# Reading a nanobody interface on a Cryobacterium protein

The binder covers a surface with two textures: a strand rich in charged side chains, and neighboring loops that offer glycines, alanines, a proline and a tryptophan. The target is a putative secreted protein from Cryobacterium, or possibly one domain of it, and the binder is a nanobody. Every structure and change in binding described here is computed, not measured.

Target sequence: MVIVTHRVLDNPISGAVVDLPVGDTLEIRLNQIGGAGYLWKVADEPVNVHLDEDRLDHVAGAMPGAAAGRILTFRAVSDGTGRLRLALVRPWEDAPIEQVEVEVNVTA

Starting nanobody: DVQLVESGGGLVQPGGSLRLSCAASGRTLGIYLSGWFRQAPGKAREFVVAIDEDGNTDDAVSLEGRFTISRDNAKNTVYLQINSLRPEDTAVYYCASIHLYDDPNINRLREYMYWGQGTLVTVSS

Here is the predicted structure of the unmutated complex.
């Protein structure tokens, strides 16, 4: 049996740094601003991680007018440093209103 | 599939009001957002107003609150109320919907965007 650890970042500030062994997972929880169609997208997924899960998080009553949150789960797949970039954007617009960059250092 | 059909466009005088309708049919579950866009001759399509699944709305600031979105869930219909019409509001008005689906086979959120064919609003000079 292989034990996989799980790390959680809750609304990380751009520039966050995470160190992960290969095989471990990183969960990123993001708040979405209600109204207007903004959704978090993975703008740049570095080669050292793989997106395993992408879903909505329906958290009732967290903030007036708030849309459901977003949960993204990445698995560390290879040794190296990568920059994971997430963007809050409308489907009909190219320019995001917010971006978060997470440096992911994966070690074998 | 979802089909969206706009209606209610026409010729109006400046200062008038108009209500556009967008009737949805087909697979209408999973609507995350409904909205209105417009395209004036020779210009890019621009955002007008949207309403999310909880009823929260957002409108383009440049339109000064003259455009109001509402929804009738029993009729699967979204409305655009346009007040104090001006000649620069002349455009084809499109409704759109964004649907989200948590796809259990691939553990991914899927996003689908659907557009109507548009309804023309002409404001006489």
């Amino acid at each position: 049996m292989v034990i996989v650890t799980h790390r959680v970042l809750d609304n990380p500030i751009s520039g966050a740094v995470v160190d992960l062994p290969v095989g471990d997972t990183l969960e990123i929880r993001l708040n979405q601003i209600g109204g207007a169609g903004y959704l978090w997208k993975v703008a740049d997924e570095p080669v050292n991680v793989h997106l395993d899960e992408d879903r909505l998080d329906h958290v009732a009553g967290a903030m007036p007018g708030a849309a459901a949150g977003r949960i993204l789960t990445f698995r560390a797949v290879s040794d190296g440093t990568g920059r994971l970039r997430l963007a809050l954007v409308r489907p009909w617009e190219d320019a995001p209103i917010e971006q978060v960059e997470v440096e992911v250092n994966v070690t074998a | 599939d979802v089909q969206l059909v706009e209606s209610g466009g026409g010729l109006v005088q400046p200062g008038g009001s108009l209500r556009l309708s967008c009737a949805a049919s087909g697979r209408t579950l999973g609507i995350y957002l409904s909205g209105w866009f417009r395209q004036a001759p020779g210009k890019a399509r621009e955002f007008v107003v949207a309403i999310d699944e909880d009823g929260n709305t957002d409108d383009a600031v440049s339109l000064e609150g003259r455009f109001t979105i509402s929804r009738d869930n029993a009729k699967n219909t979204v409305y655009l109320q346009i007040n104090s019409l001006r000649p620069e509001d002349t455009a084809v008005y499109y409704c759109a919907s964004i649907h989200l689906y948590d796809d259990p086979n691939i553990n991914r959120l899927r996003e689908y965007m659907y557009w109507g064919q548009g309804t023309l609003v002409t404001v006489s000079s």

Numbering runs sequentially along each chain, with no antibody scheme. Substitutions always refer to the binder. Each variant is built on and compared with the working design, the best so far.

Initially, the binder's CDR3 loop pairs with the strand at target D54, while CDR1 and CDR2 lie against the loop around target G35. Framework residues F37 and F47 meet target W92.

## Variant 1

Assume D52G+D102V+R108P is introduced. Is binding predicted to drop? Yes, it is.

In CDR2, glycine gives up D52's hydrogen bond to the backbone of target G35. In CDR3, proline rests on target D54 but loses R108's bonds to the backbone of target L51 and D52, and V102 finds no lasting partner. Binder N107 also loses its backbone pairing, so proline may be distorting the loop.

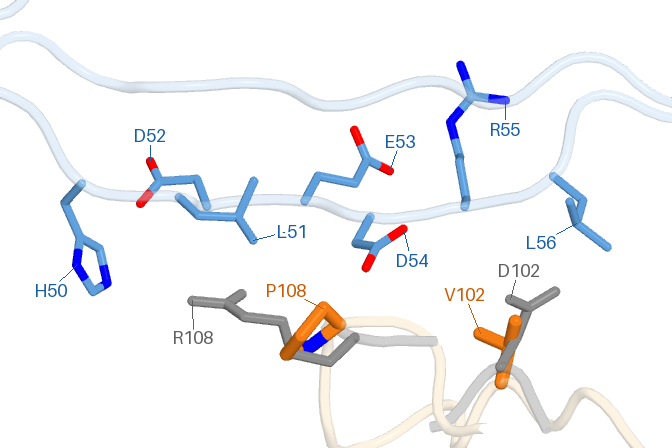
R108P and D102V near target L51 to L56, with old side chains gray, new ones orange and target residues blue. Throughout, dashed lines are the polar contacts of just the one model drawn; the text goes by what most predictions agree on, which may be fewer bonds.

## Variant 2

After L33Q+D52L+R108E, should the binder attach better? No, it is predicted to attach far less well.

No reliable pose emerges, so only the old contacts offer clues. CDR1's L33 provides a nonpolar contact with target W92, leucine cannot reproduce D52's side-chain hydrogen bond, and E108 would bring negative charge to an acidic strand.

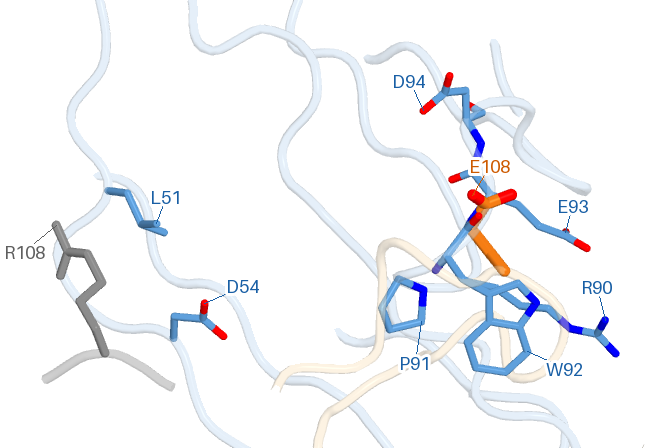
R108E laid onto the earlier pose, with target L51, D54 and R90 to D94.

## Variant 3

Is L33R+D102R+E111Q a weaker or stronger partner? Much weaker, the prediction suggests.

Again the placement is uncertain. Arginine would put charge where L33 meets target A36, G37 and W92, and neutral Q111 in CDR3 cannot keep E111's salt bridge to target K41. D102 has little contact to lose.

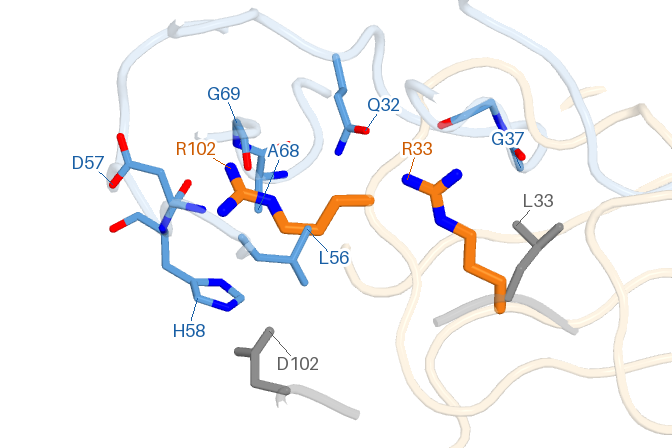
D102R and L33R laid onto the earlier pose, with target G37, Y38 and L56 to H58.

## Variant 4

Briefly, what does D102Y+N107H+E111T do to predicted binding? It improves it.

Where D102 only grazes the strand, tyrosine lies against target E53 and R55 and hydrogen-bonds to E53. Its reach and the removal of an acidic group plausibly both help. H107 preserves the backbone pairing with target D54. The gain comes although T111 gives up the salt bridge and binder L100 leaves target L56. This becomes the working design.

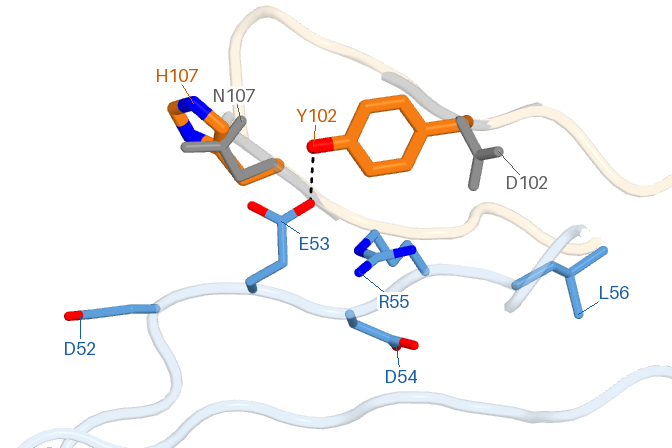
N107H and D102Y beside target D52 to L56.

## Variant 5

Suppose Y32S+L100F+L109I is made. Is binding expected to fall? Yes, steeply.

In CDR1, small serine loses Y32's packing on target G37 and L39 and its hydrogen bonds to the target backbone. In CDR3, F100 still meets target L39 and I109 stays on the strand. However, the pose shifts, parting binder L33 from target W92 and binder Y102 from target E53. The missing ring or isoleucine's different branching could be responsible.

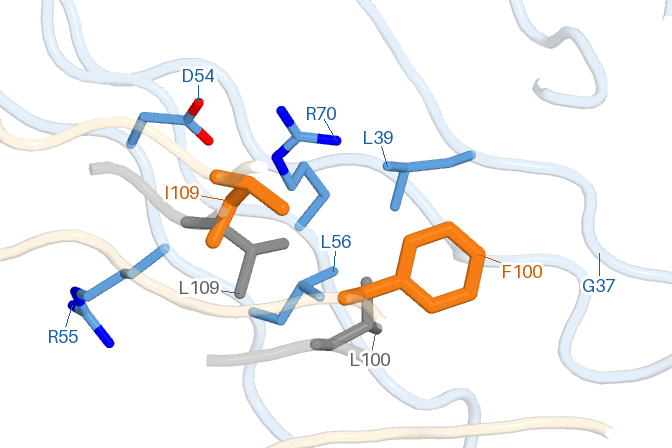
L109I and L100F with target L39, D54 to L56 and R70.

## Variant 6

Would I98L+N105S+Y112T make the binder attach better? Yes, according to the prediction.

All three lie in CDR3. L98 keeps isoleucine's contact with target P91 but not with W92, while positions 105 and 112 have no lasting contact before or after. Binder Y32 even loses its bond to target Y38, so the contacts do not explain the gain. The working design takes all three substitutions.

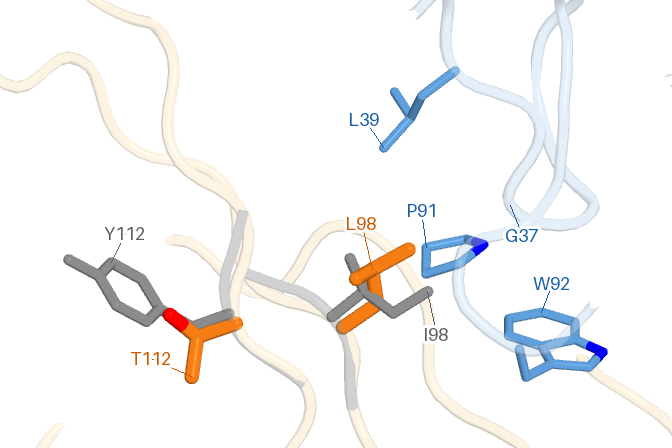
I98L and Y112T with target G37, L39, P91 and W92.

## Variant 7

Does S105G+I106T+H107N give a weaker or stronger partner? Weaker, as modelled.

In the working design, H107 also hydrogen-bonds to target E53. Asparagine keeps the packing and backbone pairing but lacks that bond. CDR3 positions 105 and 106 remain off the target, though glycine might loosen the loop.

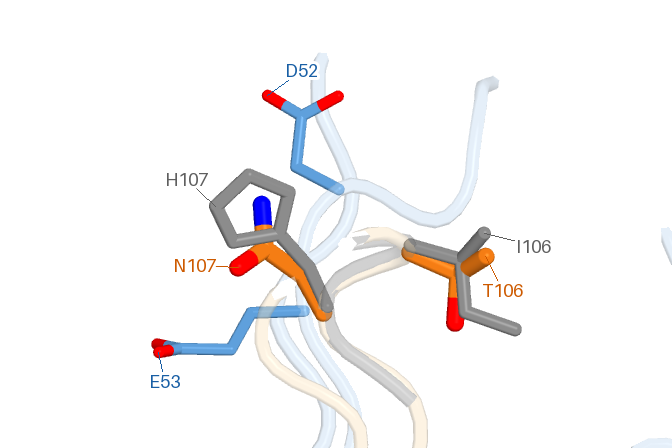
H107N and I106T near target D52 and E53.

## Variant 8

In short, how does Y32R+L33F+L98I affect predicted binding? It impairs it.

R32 loses tyrosine's contact with target L39 and only brushes L56. The bulkier F33 reaches target L39 but leaves W92. I98 regains target W92, which is not enough to offset what may be a poorer CDR1 fit.

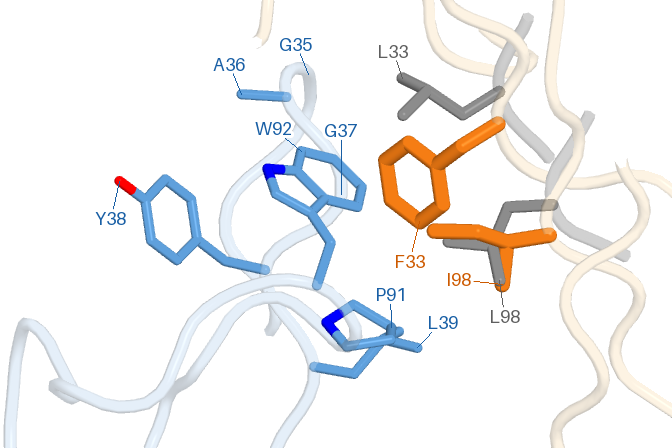
L33F and L98I with target G35 to L39, P91 and W92.

## Variant 9

Assume Y32D+H107K+L109R is introduced. Is binding predicted to drop? Yes, by a large margin.

D32 loses hold of the target, and K107 lacks histidine's hydrogen bond to target E53. R109 forms a salt bridge with target D54 but sits close to the positive target R70, a conflict that neutral leucine avoids. Binder D52 also loses its bond to target G35.

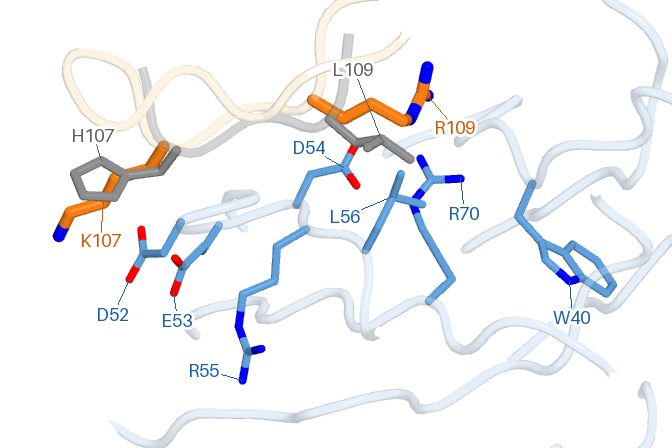
L109R and H107K with target D52 to L56 and R70.

## Variant 10

After L29S+E53G+H99N, should the binder attach better? No, it is predicted to attach about as before.

None of the original residues holds the target steadily. G53 in CDR2 adds a backbone hydrogen bond with target G65, S29 in CDR1 skims target P64, and N99 in CDR3 stays clear. The added bond brings no net gain, and the working design is unchanged.

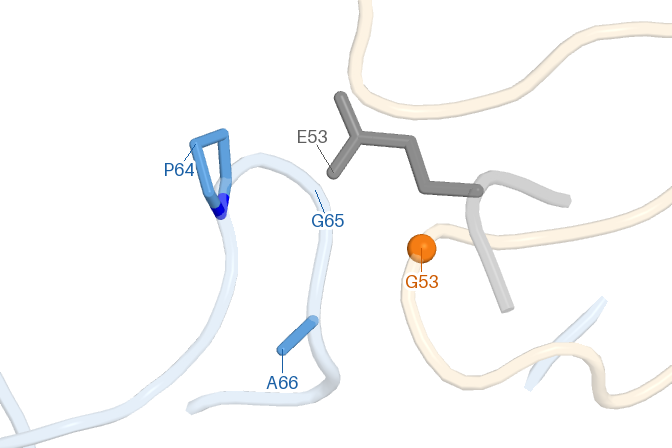
E53G beside target P64, G65 and A66.

## Variant 11

Is Y32E+L98I+L100F a weaker or stronger partner? Weaker, the computation indicates.

I98 trades target P91 for W92, and F100 meets target L39 as leucine does. E32 loses tyrosine's contact with that same leucine, perhaps because a carboxylate suits a nonpolar neighbor poorly.

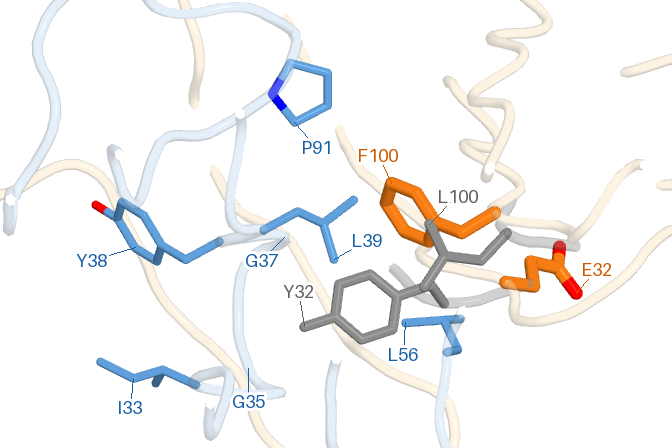
L100F and Y32E with target G37 to L39, L56 and P91.

## Variant 12

Briefly, what does Y32W+L33N+R108W do to predicted binding? It impairs it severely.

W32 makes no lasting contact despite being aromatic, and polar N33 loses leucine's packing. W108 spreads over target L51, D52 and D54 without arginine's bond to the L51 backbone. The pose shifts, and binder Y102 loses its bond to target E53. Extra bulk seems a poor replacement for these specific contacts.

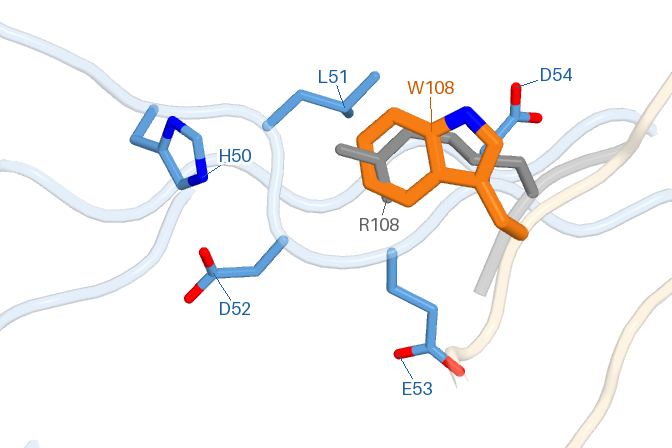
R108W beside target H50 to D54.

## Variant 13

Suppose E53N+Y102I+R108S is made. Is binding expected to fall? Yes, sharply.

Binder position 53 stays out of contact. I102 loses tyrosine's grip on target E53 and R55, and short S108 hardly reaches target L51. Between them, binder L109 loses its backbone pairing with target D54, suggesting that these flanking side chains help hold CDR3 on the strand.

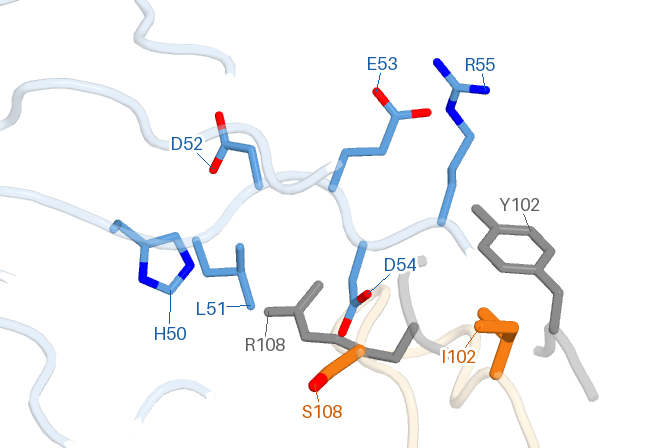
R108S and Y102I along target H50 to R55.

## Variant 14

Would Y32Q+D52T+M113F make the binder attach better? No, predicted attachment is far poorer.

No dependable pose is found. The substitutions disturb three existing contacts: Y32 with target L39, D52 with target G35, and CDR3's M113 with target W92. Shorter threonine or rigid phenylalanine may fit badly, but their effects cannot be separated from that of Q32.

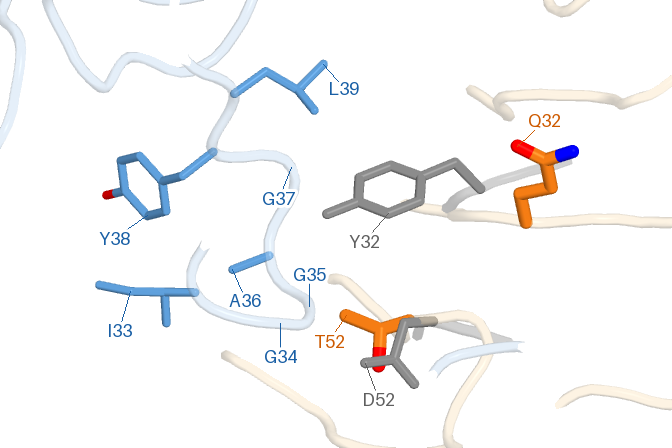
D52T and Y32Q laid onto the earlier pose, with target I33 to L39.

## Variant 15

Does D58M+Y102L+R108V give a weaker or stronger partner? Far weaker, as modelled.

The pose is unresolved, but none of the new side chains can replace the old polar links. These are the salt bridge from D58 in CDR2 to target R90, Y102's bond to target E53, and R108's bond to the backbone of target L51.

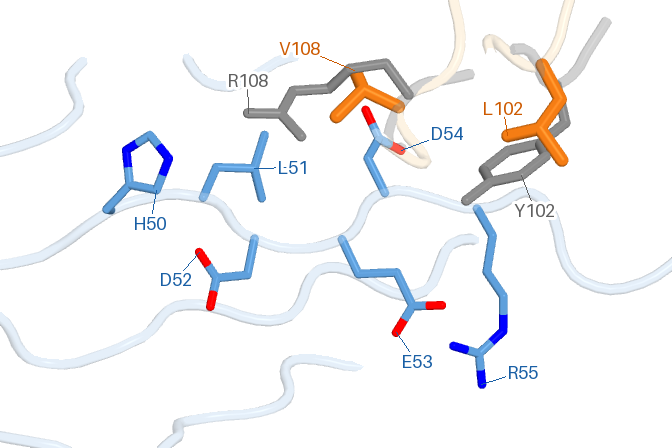
R108V and Y102L with target H50 to R55.

## Variant 16

In short, how does L29S+E53V+R110I affect predicted binding? It improves it.

Unlike glutamate, V53 settles against target G65 and A66, an exposed patch that plausibly suits a small nonpolar group. Binder Y32 and D52 also reach target A66, with Y32 bonding to its backbone and leaving target L39. Binder L33 leaves target A36, and F47 leaves target R90. S29 and CDR3's I110 make no lasting contact, so valine is the likeliest contributor, though it is never tested alone. All three are carried forward.

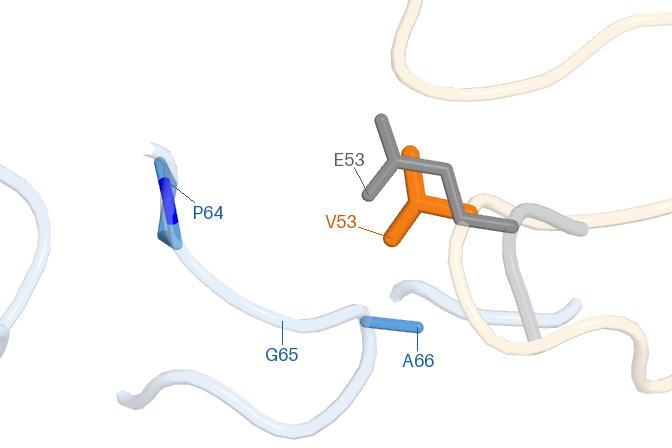
E53V beside target P64, G65 and A66.

## The resulting design

Variant 16 is the best overall. It combines the substitutions of variants 4, 6 and 16, has a confidently modelled interface, and is predicted to bind far better than the start.

Final nanobody: DVQLVESGGGLVQPGGSLRLSCAASGRTSGIYLSGWFRQAPGKAREFVVAIDVDGNTDDAVSLEGRFTISRDNAKNTVYLQINSLRPEDTAVYYCASLHLYYDPSIHRLITTMYWGQGTLVTVSS

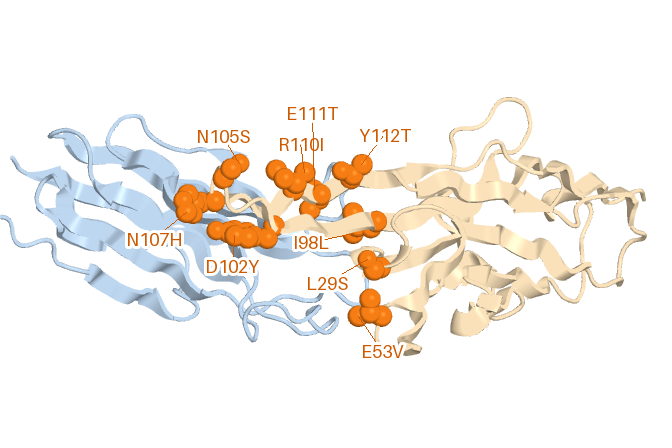
The final complex, with the target pale blue, the binder pale orange and side chains that differ from the start as orange spheres.

## What the target wants

Because the substitutions come in groups, these preferences are inferences. Along the strand from target L51 to L56, the predictions favor backbone pairing through binder H107 and L109, flanked by long hydrogen-bonding side chains: Y102 for target E53, and R108 for the backbone of target L51 and D52. Position 109 appears to suit a neutral leucine between target D54 and R70.

At the target's glycine-rich loops, they favor binder Y32, D52 and a small nonpolar residue such as V53. Target P91 and W92 call for nonpolar cover from binder L33, F37, F47, L98 and M113, while target R90 pairs with acidic binder D58.

The predictions argue against replacing binder Y32, L33, D52 or R108, since every variant that does so fares worse. They also discourage swapping Y102 for an aliphatic residue or placing positive charge beside target R70.